# Nanobody replacements against a putative phage head-tail adaptor

Target, a putative phage head-tail adaptor from Clostridium: MDNLSRRLKNKIEVWGMTQCKNELGEVDYEEGKIKYIWAEIKCVTGSVKATTGDIIQVDMKYKFTIRSNSLKELRNDMFFKYKGQKYSIDYSIPNFKYKDSIEIYCTLEDVK

Starting nanobody binder, numbered sequentially along the chain: EVQLVESGGGLVQAGGSLRLSCVASGIDVDLVQMAWYRQPPGNERDWVATIGKRGTAYADSVKGRFTVSRDNAKNTLYLQMNSLEPEDTATYYCWDMWNSIWGQGTLVTVSS

Modelled complex:
Amino acid sequence: MDNLSRRLKNKIEVWGMTQCKNELGEVDYEEGKIKYIWAEIKCVTGSVKATTGDIIQVDMKYKFTIRSNSLKELRNDMFFKYKGQKYSIDYSIPNFKYKDSIEIYCTLEDVK
Amino acid sequence: EVQLVESGGGLVQAGGSLRLSCVASGIDVDLVQMAWYRQPPGNERDWVATIGKRGTAYADSVKGRFTVSRDNAKNTLYLQMNSLEPEDTATYYCWDMWNSIWGQGTLVTVSS
């Protein structure tokens, strides 16, 4: 059974700029966790290159599949966190025809 | 208010090319996930292409023939369609994926 709910096994954090107030009561903005959502996560590209006997990883791309109604919007300043790692959002594929899911393609950011 | 206005459709022979335009107002095309959809006669709307922050994606049926792009100064989304086939006949729509805003569309007819 390829039920969407069975595939969405990972709880991820959605982060973005959130409105807050500074100590003067003025509107300000900061990075913050917006919510948790459920996702299927698949590695799409994780190539390994070898040069002169060394192995160099080039790209770490991941596909996050979520229910269509789990997010109201996806702004270009948003990102995901999962198991302590930050995933920047590259683009998404709307699932208009089937209407139950959206595929969001992300890059795992270098954690230093 | 978000508004999307498509243009550039018309009648074209198989193997020909067209460039569609989508002028946006009320949003910045470089800050959101934008997409092209098409609705063939008598059928539902199908996803064609997405352009996001750092990438593009295409439906398999158009990959290699269509190219999505944007001009941020003109706040305009483009779809360059090459090697057109009669199966590409449809009304083409641009779409702000997350705000669910549709324009009126522009008709493309590909004759054999």

All structures and binding changes described here are computational predictions, not measurements.

## Mutant 1

Q: What does Thr50Asp, in the binder's CDR2, do to the starting template?

A: The modelled interaction gets much weaker, so Thr50 stays. Threonine hydrogen-bonds to the backbone of target Ser92, whereas the mutant cannot be placed reliably on the target. Aspartate probably fails because it brings a negative charge to the strand and has no hydroxyl to donate a hydrogen bond.

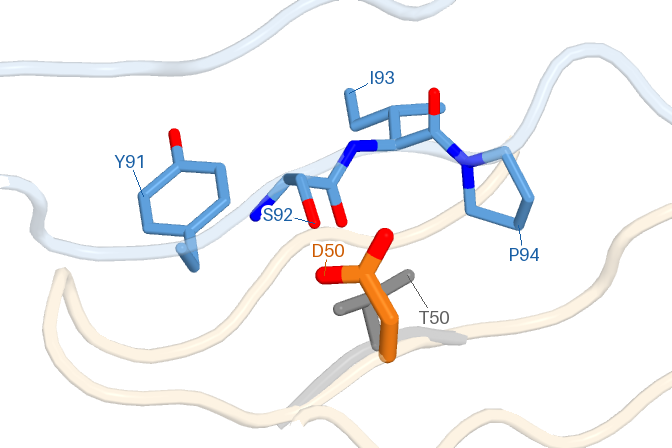
Thr50Asp laid onto the template's pose near target Tyr91, Ser92, Ile93 and Pro94, with the old side chain gray, the new one orange and target residues blue. These views use one predicted model apiece and draw its polar contacts as dashes; the discussion ignores those that don't recur across predictions.

## Mutant 2

Q: How does the binder fare with Arg54Asn in CDR2?

A: Predicted affinity is about the same, and the template keeps Arg54. Asparagine gives up a salt bridge to target Asp90 and a hydrogen bond to target Ser88, but preserves the packing and backbone pairing with Asp90. This suggests that the main chain matters more here than the charge.

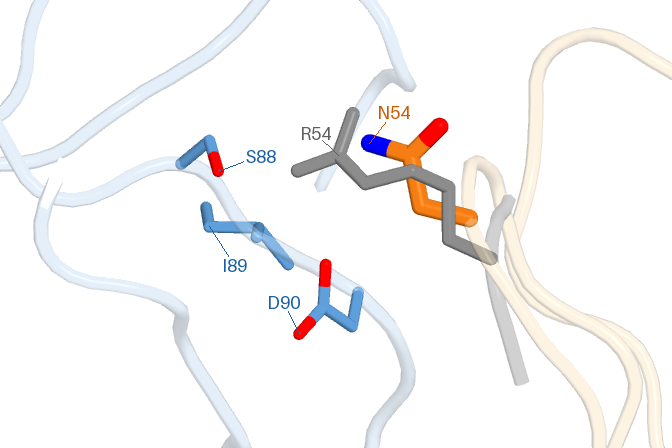
Arg54Asn beside target Ser88, Ile89 and Asp90.

## Mutant 3

Q: What follows from Asp28Thr+Asp30Ser+Trp98Asn+Ser100Gly, spanning the binder's CDR1 and CDR3?

A: The calculation disfavors it, and it is dropped. No dependable binding arrangement emerges. In the template, Asp28 and Ser100 make no lasting contact, the Asp30 backbone hydrogen-bonds to target Asn76, and Trp98 lies against target Leu71, Lys72, Glu73, Leu74 and Ile102. Trading that ring for a small polar amide is a plausible cause, though the replacements are not separated.

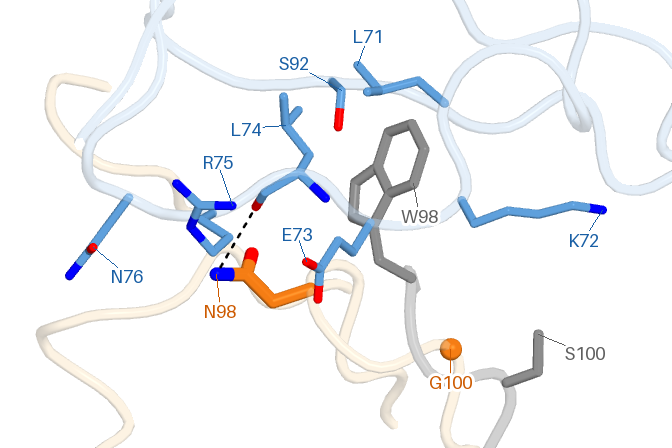
Trp98Asn+Ser100Gly with target Leu71 through Asn76 and Ser92.

## Mutant 4

Q: How does Asp30Gly+Leu31Val+Gly52Ala+Gly55Ser, in the binder's CDR1 and CDR2, compare with the template?

A: By the model, it is far less likely to bind, and it is discarded. The template's Asp30 and Leu31 sit by target Asn76, while its Gly52 and Gly55 graze target Asp90 and Tyr91. Adding side chains at the glycines could crowd that strand or strain the loop, but no trustworthy complex is available to check.

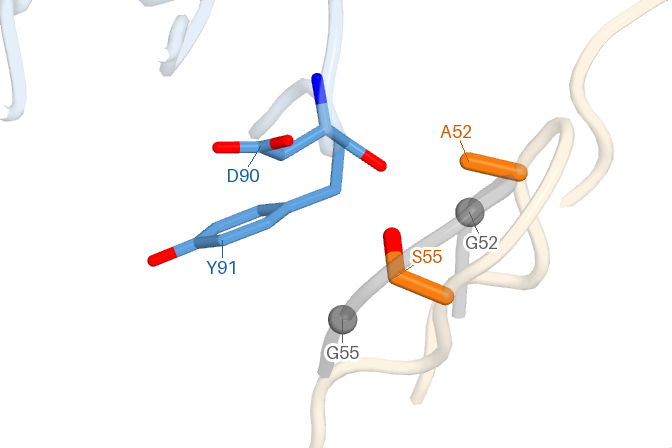
Gly52Ala+Gly55Ser near target Asp90 and Tyr91.

## Mutant 5

Q: What is the effect of Leu31Met in the binder's CDR1?

A: Predicted affinity increases, and this mutant becomes the template. Leucine only brushes target Arg75 and Asn76. Methionine pairs its backbone with that of target Asn76 and rests against target Asp77. Its flexible, unbranched side chain may let the two loops settle closer together.

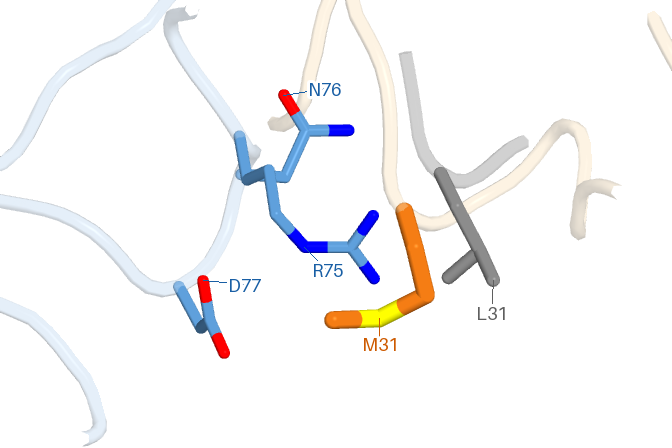
Leu31Met beside target Arg75, Asn76 and Asp77.

## Mutant 6

Q: What happens with Arg54Lys, which preserves the positive charge in the binder's CDR2?

A: The modelled interaction is essentially unchanged, so Arg54 remains. Like asparagine, lysine keeps the packing and backbone hydrogen bond with target Asp90 while losing the salt bridge and the bond to target Ser88. Arginine's polar side-chain contacts again appear dispensable.

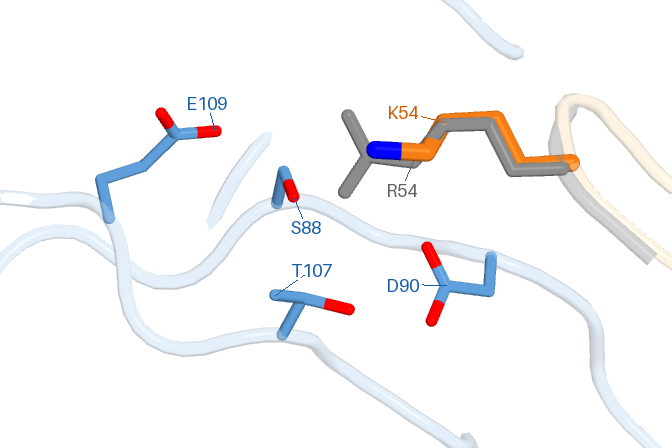
Arg54Lys with target Ser88, Asp90, Thr107 and Glu109.

## Mutant 7

Q: Where does Gly52Glu+Lys53Arg+Gly55Thr+Ala57Val, all in CDR2, leave the binder?

A: Predicted affinity decreases sharply, and the template stands. The template's Lys53 pairs with the backbone of target Asp90, its Ala57 meets target Tyr91 and Ile93, and both glycines skim the same strand. The mutant has no credible docked arrangement. Every replacement adds bulk, so crowding is a reasonable guess, with no single residue identifiable as the cause.

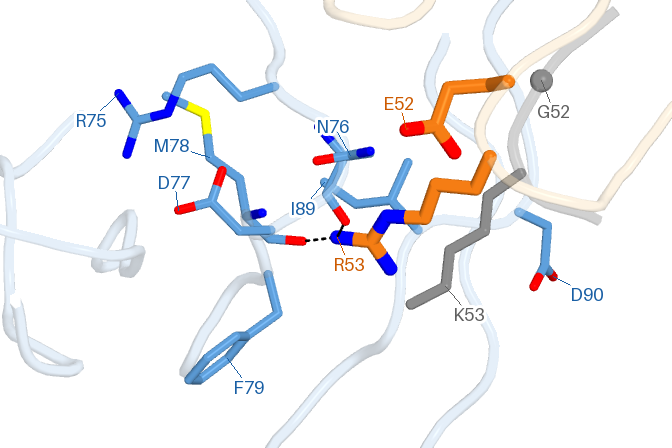
Gly52Glu+Lys53Arg near target Arg75 through Phe79, Ile89 and Asp90.

## Mutant 8

Q: How does the calculation treat Trp98Phe in the binder's CDR3?

A: It favors the replacement, and Phe98 joins Met31 in the template. Both rings lie against target Leu71, Glu73, Leu74, Ile102 and Ile104, so the contacts alone do not explain the gain. The smaller, wholly nonpolar ring may fit this largely aliphatic patch more comfortably.

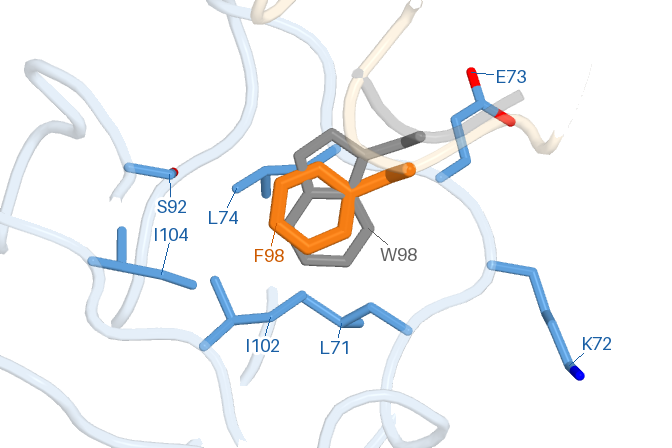
Trp98Phe among target Leu71 through Leu74, Ser92, Ile102 and Ile104.

## Mutant 9

Q: What does Val32Ile do in the binder's CDR1?

A: Predicted affinity holds level, and the replacement is not adopted. Both residues make only glancing contact with target Leu74 and Asn76, so the extra carbon apparently finds little to pack against.

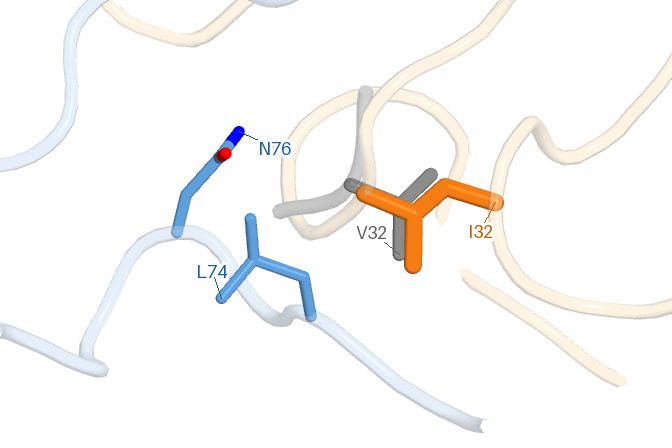
Val32Ile near target Leu74 and Asn76.

## Mutant 10

Q: What comes of Asn99Leu, a polar-to-nonpolar replacement in the binder's CDR3?

A: The calculation has no real preference, so the template keeps Asn99. Either side chain merely grazes target Lys72. Binder Tyr37 gains contact with target Pro94, without evident benefit.

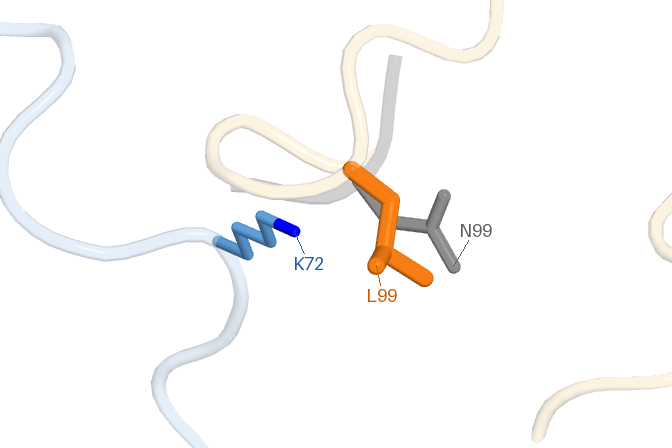
Asn99Leu beside target Lys72.

## Mutant 11

Q: How does the binder respond to Met97Phe in CDR3?

A: By the model, it is about as likely to bind, and Met97 stays. Phenylalanine preserves the packing against target Ser92, Ile93 and Pro94 and also reaches Ile102, but binder Ala57 loses touch with target Ile93. The gain and loss may offset each other.

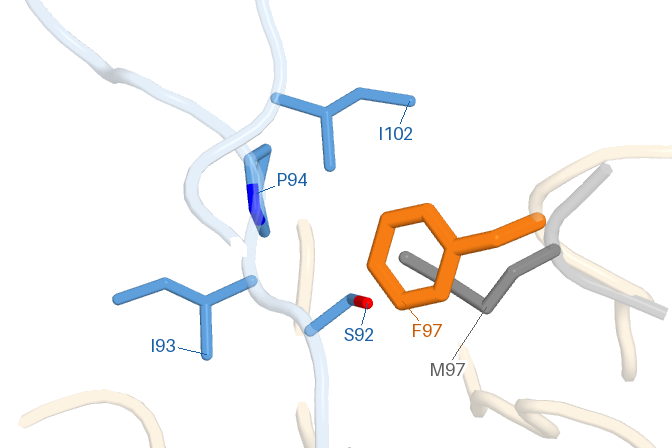
Met97Phe with target Ser92, Ile93, Pro94 and Ile102.

## Mutant 12

Q: What results from Asp30Gly+Val32Ile+Lys53Pro+Asn99Gly, spread over all three binder CDRs?

A: The modelled interaction gets stronger, and all four replacements enter the template. Binder Lys53 hydrogen-bonds to the backbones of target Asn76 and Asp90; proline, lacking a backbone NH, instead packs against both and against target Ile89. Binder Gly30 retains the backbone bond to target Asn76, binder Ile32 remains peripheral, and binder Gly99 loses a faint contact with target Lys72.

Elsewhere, binder Arg54 gains a bond to the backbone of target Ile89, while binder Met31 loses its packing and binder Gln33 its bond to target Asn76. Proline may stiffen CDR2 in a useful shape, but the credit belongs to the set.

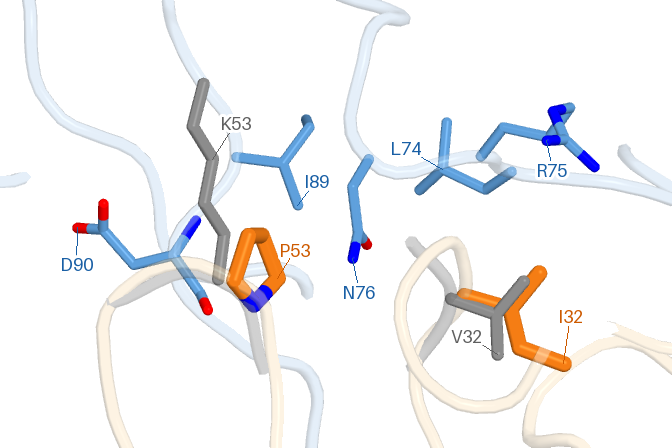
Val32Ile+Lys53Pro with target Leu74, Arg75, Asn76, Ile89 and Asp90.

## Mutant 13

Q: What does Ser100Gly, in the binder's CDR3, do on its own?

A: Predicted affinity hardly moves, and Ser100 is retained. Neither residue holds a steady contact with the target. This hints that other replacements cause the loss in mutant 3, although the template there differs.

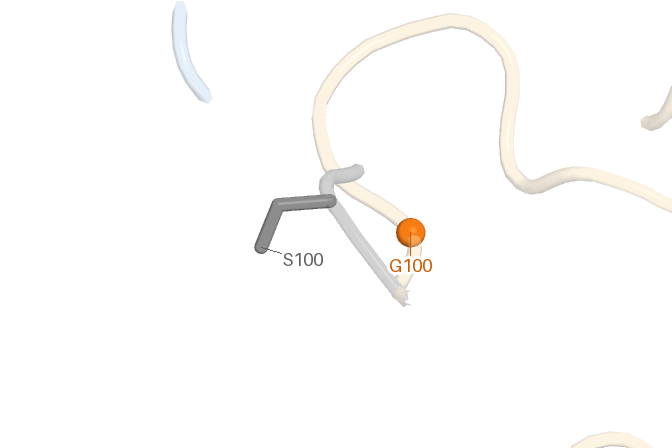
Ser100Gly, with no target residue close enough to be drawn.

## Mutant 14

Q: How does Ile32Met, in the binder's CDR1, compare with the template?

A: The modelled interaction is about equally strong, so Ile32 stays. Methionine packs against target Arg75, which isoleucine only brushes, and binder Met31 regains target Asp77. However, binder Ala57 and Met97 lose contact with target Ile93 and Pro94, respectively. Packing seems to be redistributed with no net gain.

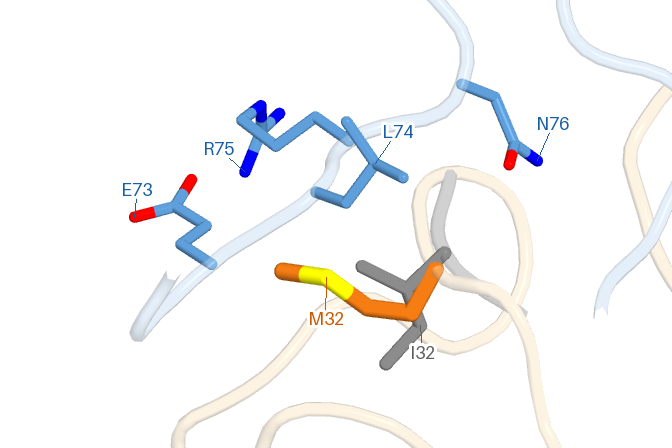
Ile32Met beside target Glu73, Leu74, Arg75 and Asn76.

## Mutant 15

Q: What happens when Gly52Ala alone adds a methyl group to the binder's CDR2?

A: Predicted affinity decreases, and Gly52 is kept. Alanine turns a light touch on target Tyr91 into packing, but the backbone bonds from binder Gly30 to target Asn76 and from binder Arg54 to target Asp90 disappear. Binder Pro53 also loses its packing on Asp90. Even a methyl seems to wedge the loop away, which may contribute to the losses in mutants 4 and 7.

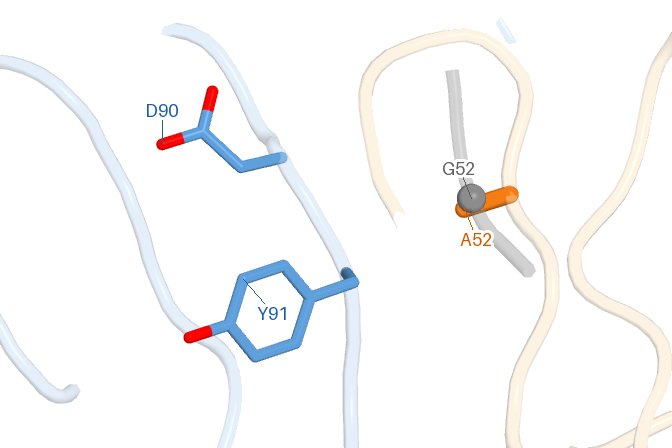
Gly52Ala next to target Asp90 and Tyr91.

## Mutant 16

Q: How does the binder fare with Pro53Gly+Gly55Asn+Ala57Arg+Phe98Tyr, in CDR2 and CDR3?

A: The calculation strongly disfavors it, and nothing is carried forward. The binder shifts on the target. Its Gly53 trades proline's packing for a backbone bond to target Asn76, its Asn55 makes no lasting contact, and its Arg57 forms a salt bridge with target Asp90 in place of alanine's packing on Tyr91 and Ile93.

Binder Tyr98 still lies on the nonpolar patch and adds hydrogen bonds to the backbones of target Arg67, Ser68 and Leu71, while binder Gln33 loses its hold on target Tyr91 and Ser92. The new polar contacts apparently cannot repay the losses along the strand, though no one replacement can be blamed.

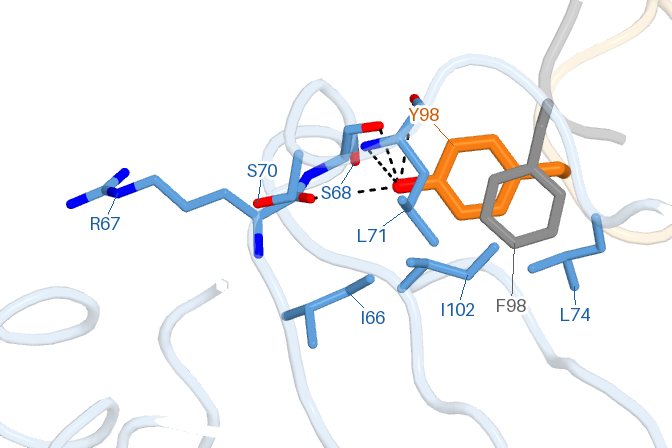
Phe98Tyr among target Ile66, Arg67, Ser68, Ser70, Leu71, Leu74 and Ile102.

## Mutant 17

Q: What is the effect of Met31Phe+Ile32Arg+Gly52Asn+Arg54Thr, in the binder's CDR1 and CDR2?

A: The model finds it much less likely to bind, and the template is unchanged. No reliable complex is predicted. In the template, Met31 and Arg54 pair with the backbones of target Asn76 and Asp90, respectively, while Ile32 and Gly52 touch the target lightly. Given mutant 15, Gly52Asn is a likely contributor, but the other replacements may add to the damage.

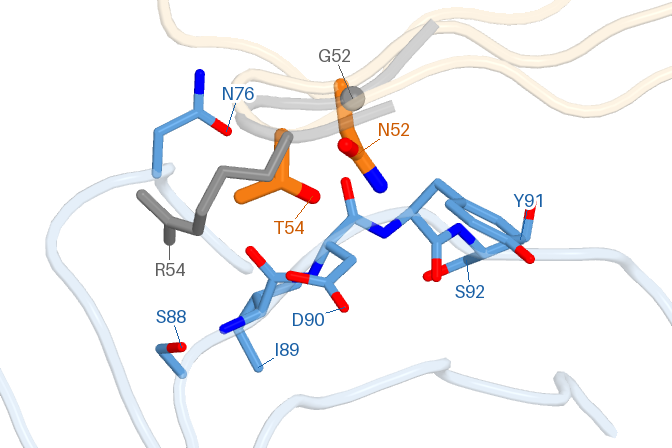
Gly52Asn+Arg54Thr laid onto the template's pose near target Asn76 and Ser88 through Ser92.

## Mutant 18

Q: What follows from Gly30Glu+Met31Thr+Ile32Thr+Thr56Val, in the binder's CDR1 and CDR2?

A: The modelled interaction gets far weaker, and the mutant is set aside. Binder Glu30 keeps its backbone bond to target Asn76, but Thr31 loses methionine's backbone pairing with that residue. Binder Thr32 has no steady contact, and binder Val56 grazes target Tyr91 as threonine does.

Target Asp90 gains a backbone bond to binder Gly55 but loses its packing with binder Pro53 and its salt bridge with binder Arg54. Since that bridge appears dispensable in mutants 2 and 6, a loosened CDR1 is the more plausible cause, though an unproven one.

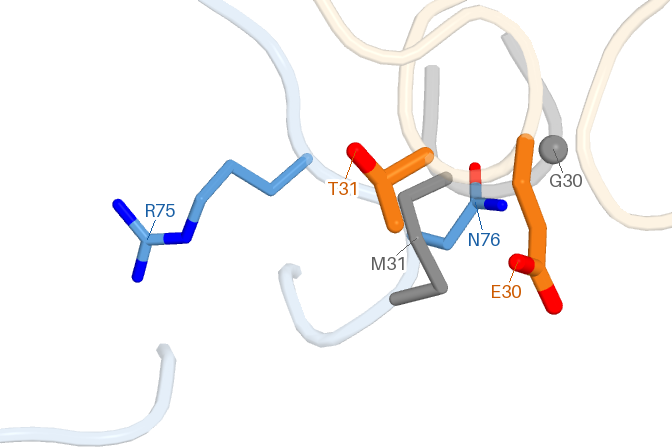
Gly30Glu+Met31Thr beside target Arg75 and Asn76.

## The resulting design

The best design overall is mutant 12, which differs from the start by Asp30Gly+Leu31Met+Val32Ile+Lys53Pro+Trp98Phe+Asn99Gly. The calculation favors it over the starting nanobody by a wide margin, with moderate confidence in the predicted interface.

Its sequence: EVQLVESGGGLVQAGGSLRLSCVASGIDVGMIQMAWYRQPPGNERDWVATIGPRGTAYADSVKGRFTVSRDNAKNTLYLQMNSLEPEDTATYYCWDMFGSIWGQGTLVTVSS

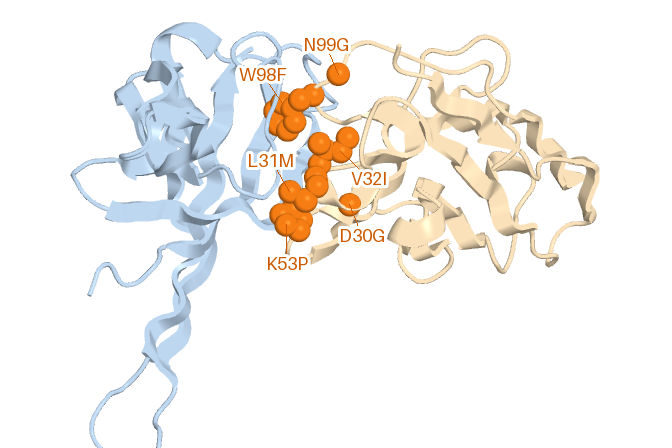
The whole final complex, with the target pale blue, the binder pale orange and the side chains that differ from the start as orange spheres.

## What this target wants from a binder

The predictions favor a close fit along the target strand from Ile89 to Pro94. Binder Gln33 and Thr50 supply neutral hydrogen-bonding groups for target Ser92, while binder Trp47, Ala57 and Met97 together cover target Tyr91, Ile93 and Pro94. Phenylalanine serves about as well at binder position 97. In CDR2, glycine is preferred at 52, proline at 53 belongs to a favored combination, and position 54 accepts arginine, lysine or asparagine, each pairing with the backbone of target Asp90.

Beside the strand, the model prefers phenylalanine to tryptophan at binder position 98, against target Leu71, Leu74, Ile102 and Ile104. It also favors methionine over leucine at binder position 31, with the CDR1 backbone bonded to target Asn76. Binder positions 32, 99 and 100 are indifferent to the single replacements tried.

The predictions argue against aspartate at binder position 50 and against enlarging Gly52. Less certainly, because the evidence comes from combinations, they disfavor bulkier residues at binder positions 55 and 57, valine or threonine at 31, and asparagine or tyrosine at 98. Added contacts bring no predicted benefit when they come at the expense of the fit along the target strand.